Designing a nanobody against a putative universal stress response protein

An arginine sits on a strand of this putative universal stress response protein from Megalodesulfovibrio gigas, offering both a positive charge and a long stem to pack against. Helices and a loop complete the site.

Target sequence: MKLLVAHDGSPQAGKALDMAATLAKNLQAEITVVTVTPDLTYPLDELPPELAQRLNDTVAGETQALLRAVAKQMEEAGHTVKTVSRTGRPADGIIAVAKEIGADMILVGSTGKQGASRLLLGSVSGSVAQHAPVSVLVVR

Starting nanobody: QVQLVESGGGLVQVGGSLRLSCVVSGSDFENARIGWYRQAPGKRREMVADIYLNDDTNYAGSVKGRFTISRDNAKKTSYLQMNNVKPEDTGVYYCRLNNYGSYWGQGTQVTVSS

Backbone model:
């Protein structure tokens, strides 16, 4: 069984990762963690090339650091995870990676809105739940 | 530091073949999506071929059946085999690596002559 966890560094993504660890323990499932960040170099070539490259490198470095921290955290909890990173639109990228790896389930965090006792589903999580070709677990 | 170096461009006759290579260093190649793009003078850069993590491929309609993208993870290299080339295939060919960031090579010129 293959689980795909979407992670953007938020506390909500951390909850999705915790749930994936629990499921993997009980189901002997494989975990892949995916991040998707904006593409600053295509199709809009409006930035000066040097600036686009510097911004791209900064985001790439932050993403690498995030995924290394996630992998280390999971390893300390007894799980080996694969990590995949993409640039593009988040929901589209998450769904594409799910297809590429043959994921059986996608785990996403919900984005909560404070106050009024309401919990709203974030736009990325909502789009993944609506359009993914596999089961999606929205973790609260 | 991520580097993508294209090679194999040059002059080719209509109906001929050419093989482009893209060697990648400084980044995780095996888990990346790799693409080839091209740009003719005065036109936008357009997708030619993509190869995905599971080795599935996607091609622009104008090259489907004539071009083949492949990858060799041990050599961190992607190839674009261009067969039965046409004048409209003339342009600068770029490889693209899509992983933690989006990275582009400097390009290699392909010129199709009659």

All structures and outcomes here are computer predictions, not laboratory measurements. Numbering runs sequentially along each chain, without an antibody scheme. The arginine is target R86, and the starting design is the current lead.

1. Problem: What do D56Y and N98Q do? Binder D56, in CDR2, has no steady contact, while N98, in CDR3, packs and hydrogen-bonds with target T87. Solution: The candidate comes out behind in the prediction, with no reliable pose. The longer glutamine may fit T87 poorly, but either substitution could be responsible.

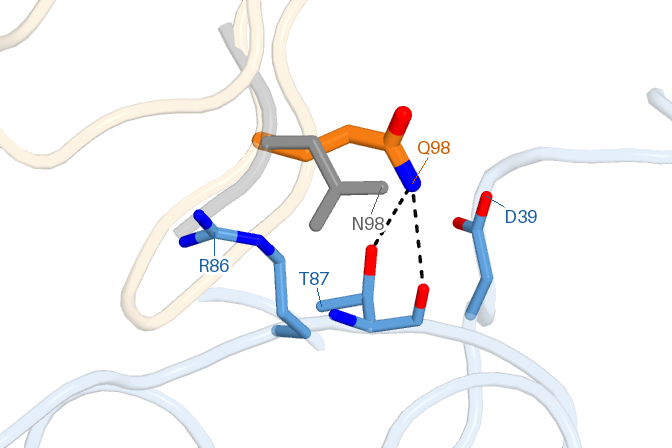
N98Q near target D39, R86 and T87, with the old side chain gray, the new one orange and the target blue. In every panel, a dashed line is a polar contact in that particular model; the text follows the consensus of the predictions, so the two can differ.

2. Problem: How do Y52H and Y103L fare? Binder Y52, in CDR2, rests on target E100, and Y103, in CDR3, grazes the helix spanning target Q53 to A60. Solution: The pair is far inferior by the score. The model cannot place it confidently, so no contacts explain the loss.

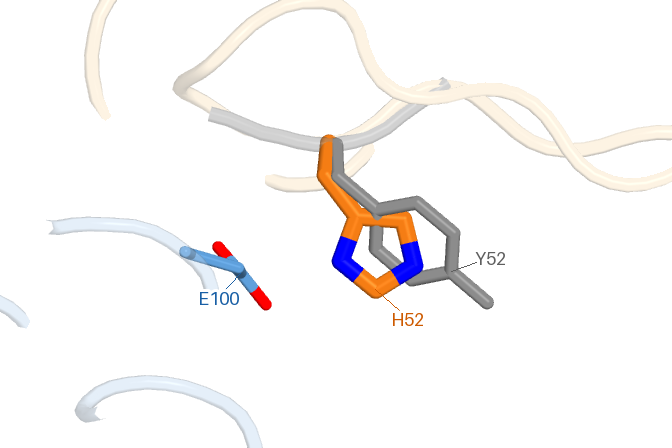
Y52H, overlaid on the earlier pose, beside target E100.

3. Problem: What about Y52G with L53I? Both old CDR2 residues pack on target E100, and L53 also hydrogen-bonds to it through the backbone. Solution: This candidate is far more likely to bind, by the model, and becomes the current lead. I53 keeps the backbone bond and packs on target V84, while G52 hardly meets E100. Binder D56 now packs on E100, N98 packs on target R86, and R96 bonds to target T87. Removing the ring may let the loop settle, with isoleucine suiting the hydrophobic valine, though the two effects cannot be separated.

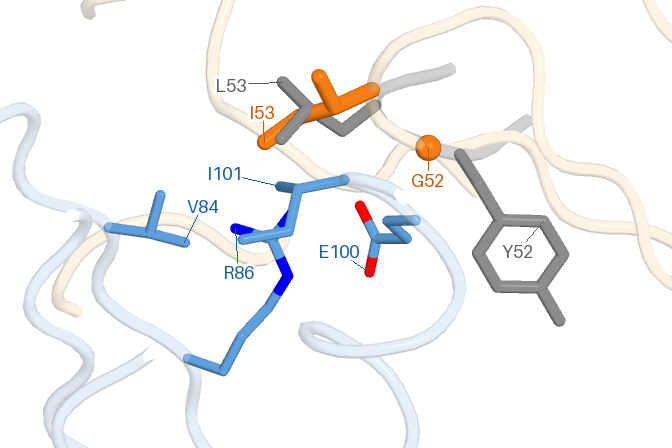
L53I and Y52G with target V84, R86, E100 and I101.

4. Problem: What follows from R96H and N99Q in CDR3? Binder R96 forms a salt bridge with target D39 and a hydrogen bond with T87, whereas N99 only brushes target S85. Solution: The candidate underperforms in silico. Q99 packs on target V84 and S85 and hydrogen-bonds with S85 and R86, but H96 holds no steady contact. Histidine, shorter and mostly neutral, probably cannot do arginine's job.

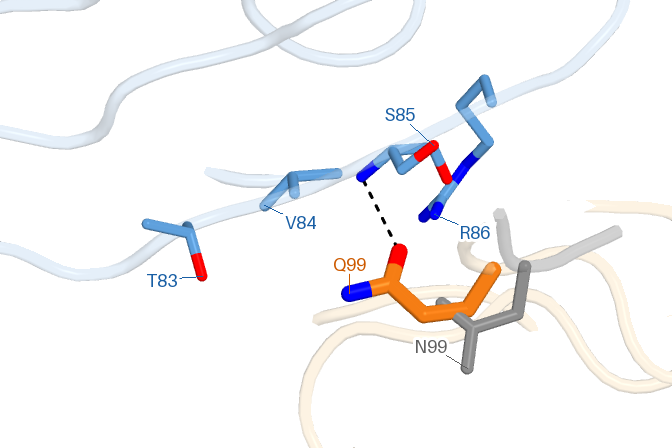
N99Q alongside target T83, V84, S85 and R86.

5. Problem: Where do I53T and Y103H take the design? Binder I53 packs on target V84 and bonds to E100 through its backbone, while Y103 skims the target's Q53 helix. Solution: It falls far behind in the prediction and has no dependable pose. Polar threonine may suit valine poorly, but Y103 is replaced too.

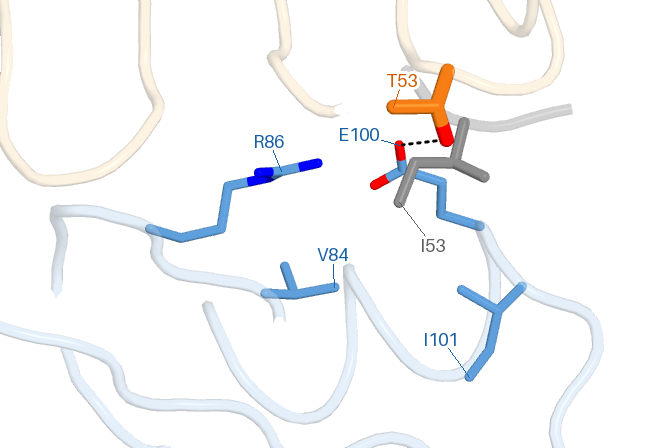
I53T among target V84, R86, E100 and I101.

6. Problem: What happens with G52E and N54L in CDR2? Binder G52 scarcely touches target E100, and N54 hydrogen-bonds to that residue's backbone. Solution: The candidate is much less likely to bind, by the model. E52 gains a salt bridge with target R86 but presses against the like-charged E100, and L54 loses the hydrogen bond. Binder I53 also leaves V84, suggesting that a side chain at 52 displaces the loop.

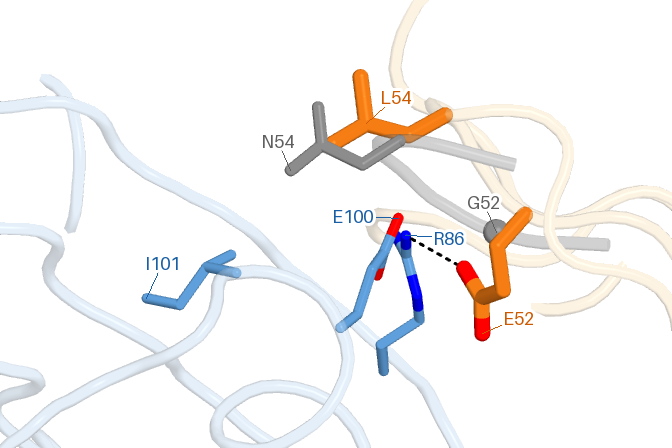
G52E and N54L near target R86, E100 and I101.

7. Problem: How does N54G with S102V compare? Binder N54 bonds to the target E100 backbone. S102, in CDR3, hydrogen-bonds to target D39 and T41, and through its backbone to target N56. Solution: The prediction is about level, so the current lead stays. V102 keeps the backbone bond and packs on target T87, and binder I53 gains target I101. This packing may offset the lost side-chain bonds at 54 and 102, along with R96's lost links to D39 and T87.

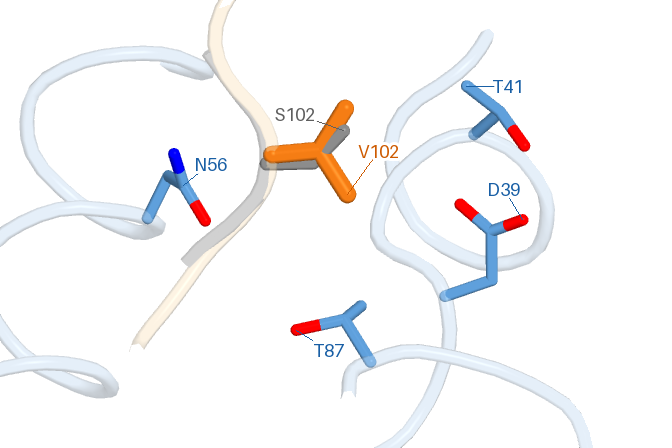
S102V with target D39, T41, N56 and T87.

8. Problem: What comes of R33E and D56Y? Binder R33, in CDR1, packs on target R86 and E100 and forms a salt bridge with the latter. D56 also packs on E100. Solution: The candidate outperforms in silico and becomes the current lead. Y56 covers both target K99 and E100, and E33 still packs on R86, though near the like charge of E100. The ring's broader packing and the removal of a positive charge beside R86 may both help. D56Y's presence in candidate 1 now points suspicion there toward N98Q.

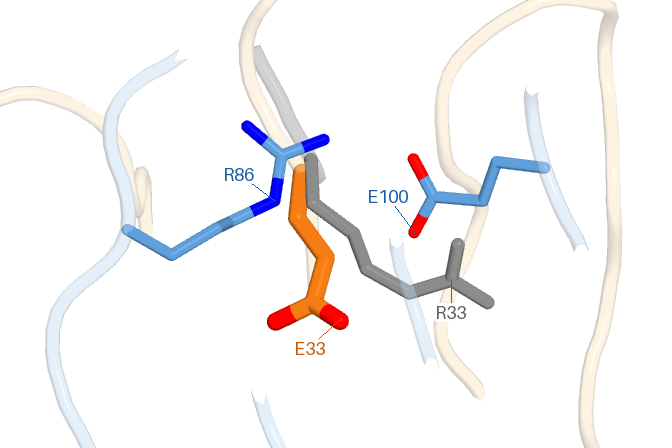
R33E beside target R86 and E100.

9. Problem: What is the effect of S102G and Y103L? Binder S102 bonds to target D39, T41 and N56, while Y103 lightly contacts the Q53 helix. Solution: This pair underperforms badly in silico, with no trustworthy pose. Glycine may loosen CDR3, but S102V was tolerated in candidate 7, and Y103L also featured in an earlier large loss.

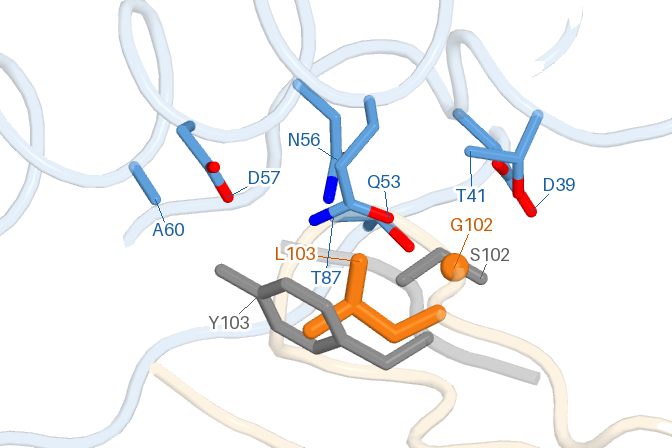
S102G and Y103L, overlaid on the earlier pose, near target D39, T41, Q53 and N56.

10. Problem: How do Y100D and Y103N perform? Binder Y100, in CDR3, packs on target A60, T63, Q64 and S85, while Y103 has only glancing contact. Solution: The candidate is far inferior by the score, and its placement is uncertain. A small, charged aspartate probably cannot cover Y100's patch. Every candidate replacing Y103 has also lost its pose, so that ring might support the loop.

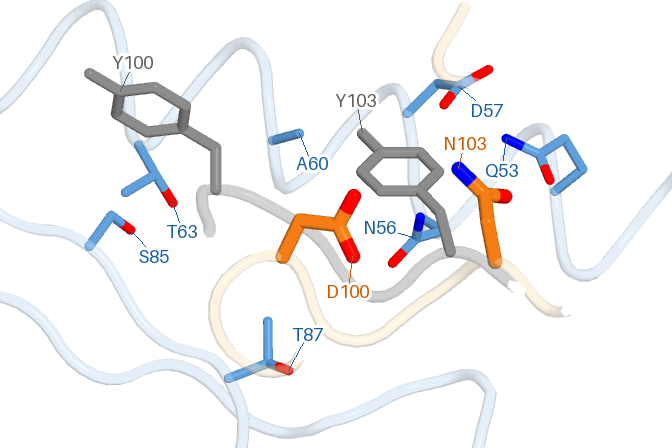
Y100D and Y103N, overlaid on the earlier pose, near target N56, A60, T63 and S85.

11. Problem: What do N54P and Y56H bring? Binder N54 bonds to the target E100 backbone, and Y56 lies across target K99 and E100. Solution: The design is much less likely to bind, by the model. P54 loses the bond, and H56 packs only on E100. Since glycine at 54 was tolerated, proline's rigidity or the smaller ring may matter more than the missing bond.

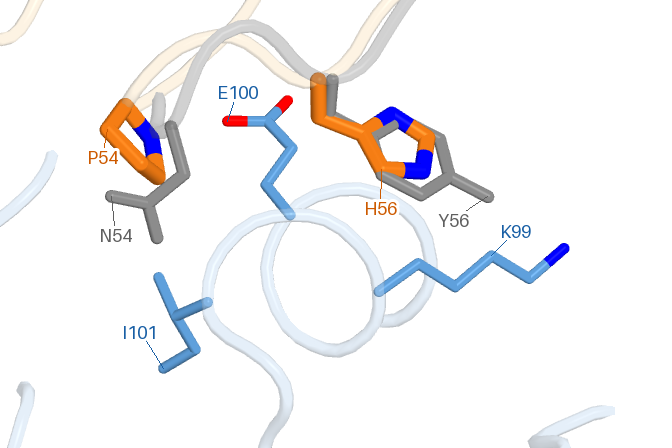
Y56H and N54P with target K99, E100 and I101.

12. Problem: And G52F with Y56R? Binder G52 makes little contact with target E100, while Y56 packs on it and on K99. Solution: The candidate comes out far behind in the prediction. F52 packs on E100, and R56 trades the ring's packing for a hydrogen bond to the K99 backbone. Crowding at 52 and a positive charge beside lysine are both plausible costs.

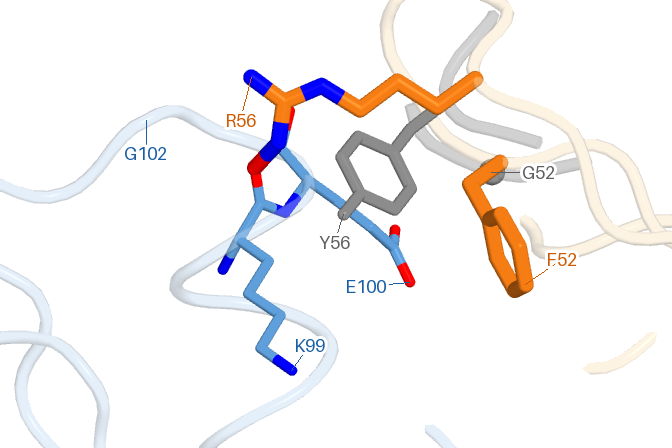
Y56R and G52F near target K99, E100 and G102.

13. Problem: What results from Y56F and G101R? Binder Y56 rests on target K99 and E100, and G101, in CDR3, grazes target N56, A60 and T87. Solution: The pair is greatly inferior by the score, and the model settles on no convincing pose. Phenylalanine keeps the ring, so arginine's bulk is the likelier problem, although the missing hydroxyl could contribute.

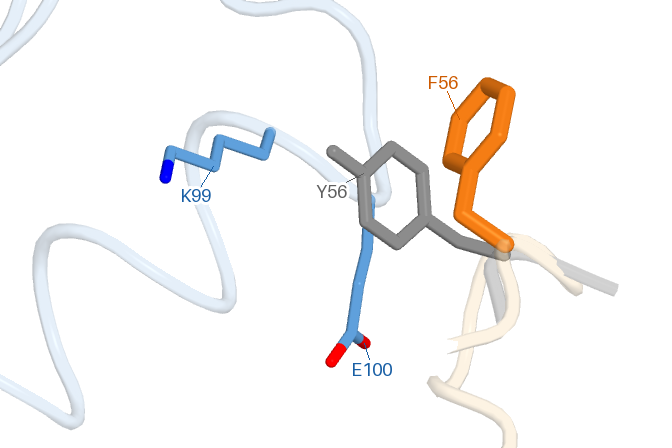
Y56F, overlaid on the earlier pose, beside target K99 and E100.

14. Problem: How does A32G combine with N98Q? Binder A32, in CDR1, barely reaches target R86. N98 packs on R86 and T87 and bonds to both T87's side chain and its backbone. Solution: The candidate underperforms in silico. G32 remains marginal, while Q98 keeps only the bond to T87's backbone. As in candidate 1, glutamine may be too long for this spot.

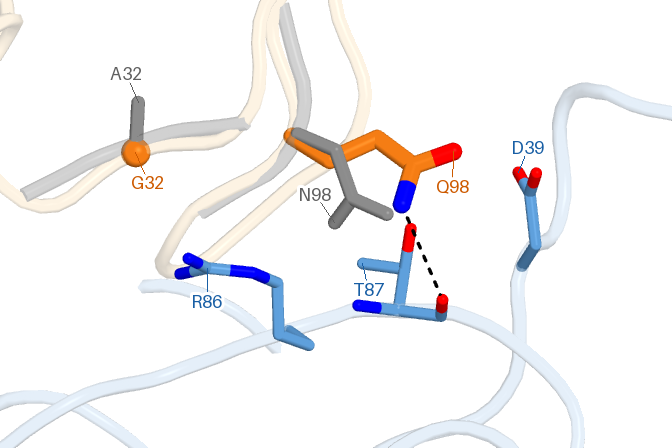
N98Q and A32G with target D39, R86 and T87.

15. Problem: What changes with R96L and S102Q? Binder R96 links to target D39 and T87, and S102 to target D39, T41 and N56. Solution: The design is less likely to bind, by the model. L96 has no steady contact, and Q102 keeps T41 and N56 and gains T87 but drops D39. Losing both links to that aspartate may hurt, although candidate 7 absorbed a similar loss.

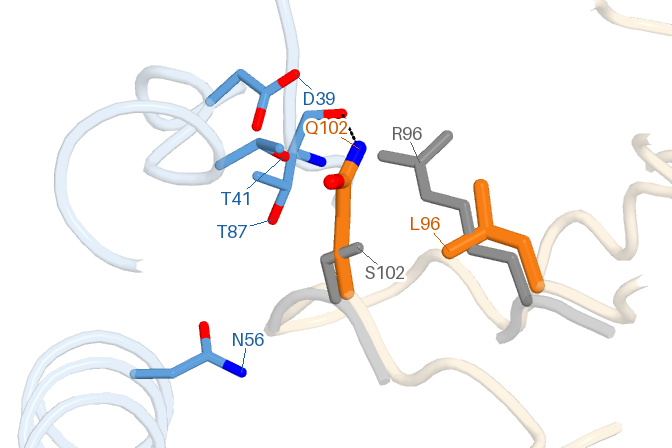
S102Q and R96L near target D39, T41, N56 and T87.

The best design overall is candidate 8, carrying R33E, Y52G, L53I and D56Y. It comes out far ahead of the start in the prediction, with a confidently modelled interface.

Final nanobody: QVQLVESGGGLVQVGGSLRLSCVVSGSDFENAEIGWYRQAPGKRREMVADIGINDYTNYAGSVKGRFTISRDNAKKTSYLQMNNVKPEDTGVYYCRLNNYGSYWGQGTQVTVSS

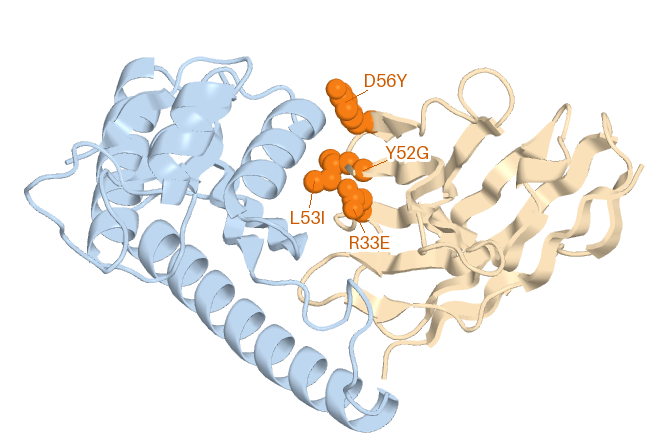
The final complex, with the target pale blue, the binder pale orange and side chains that differ from the start as orange spheres.

What does this target want? Because substitutions came in pairs, these preferences are inferences. In CDR2, the predictions favor glycine at binder 52, hydrophobic isoleucine at 53 against target V84 and I101, and tyrosine at 56 across target K99 and E100. Binder E33 packs on target R86, and N31 and N99 hold that arginine through their backbones.

In CDR3, they favor arginine at binder 96 for target D39, the short amide of N98 for target T87, and aromatic Y100 against target A60, T63 and Q64. Serine or possibly valine suits binder 102, while framework W104 meets target T41 and Y42. The predictions argue against bulk at binder 52 or 101, leucine or proline at 54, glutamine at 98, and replacing Y103, however little of the target it touches.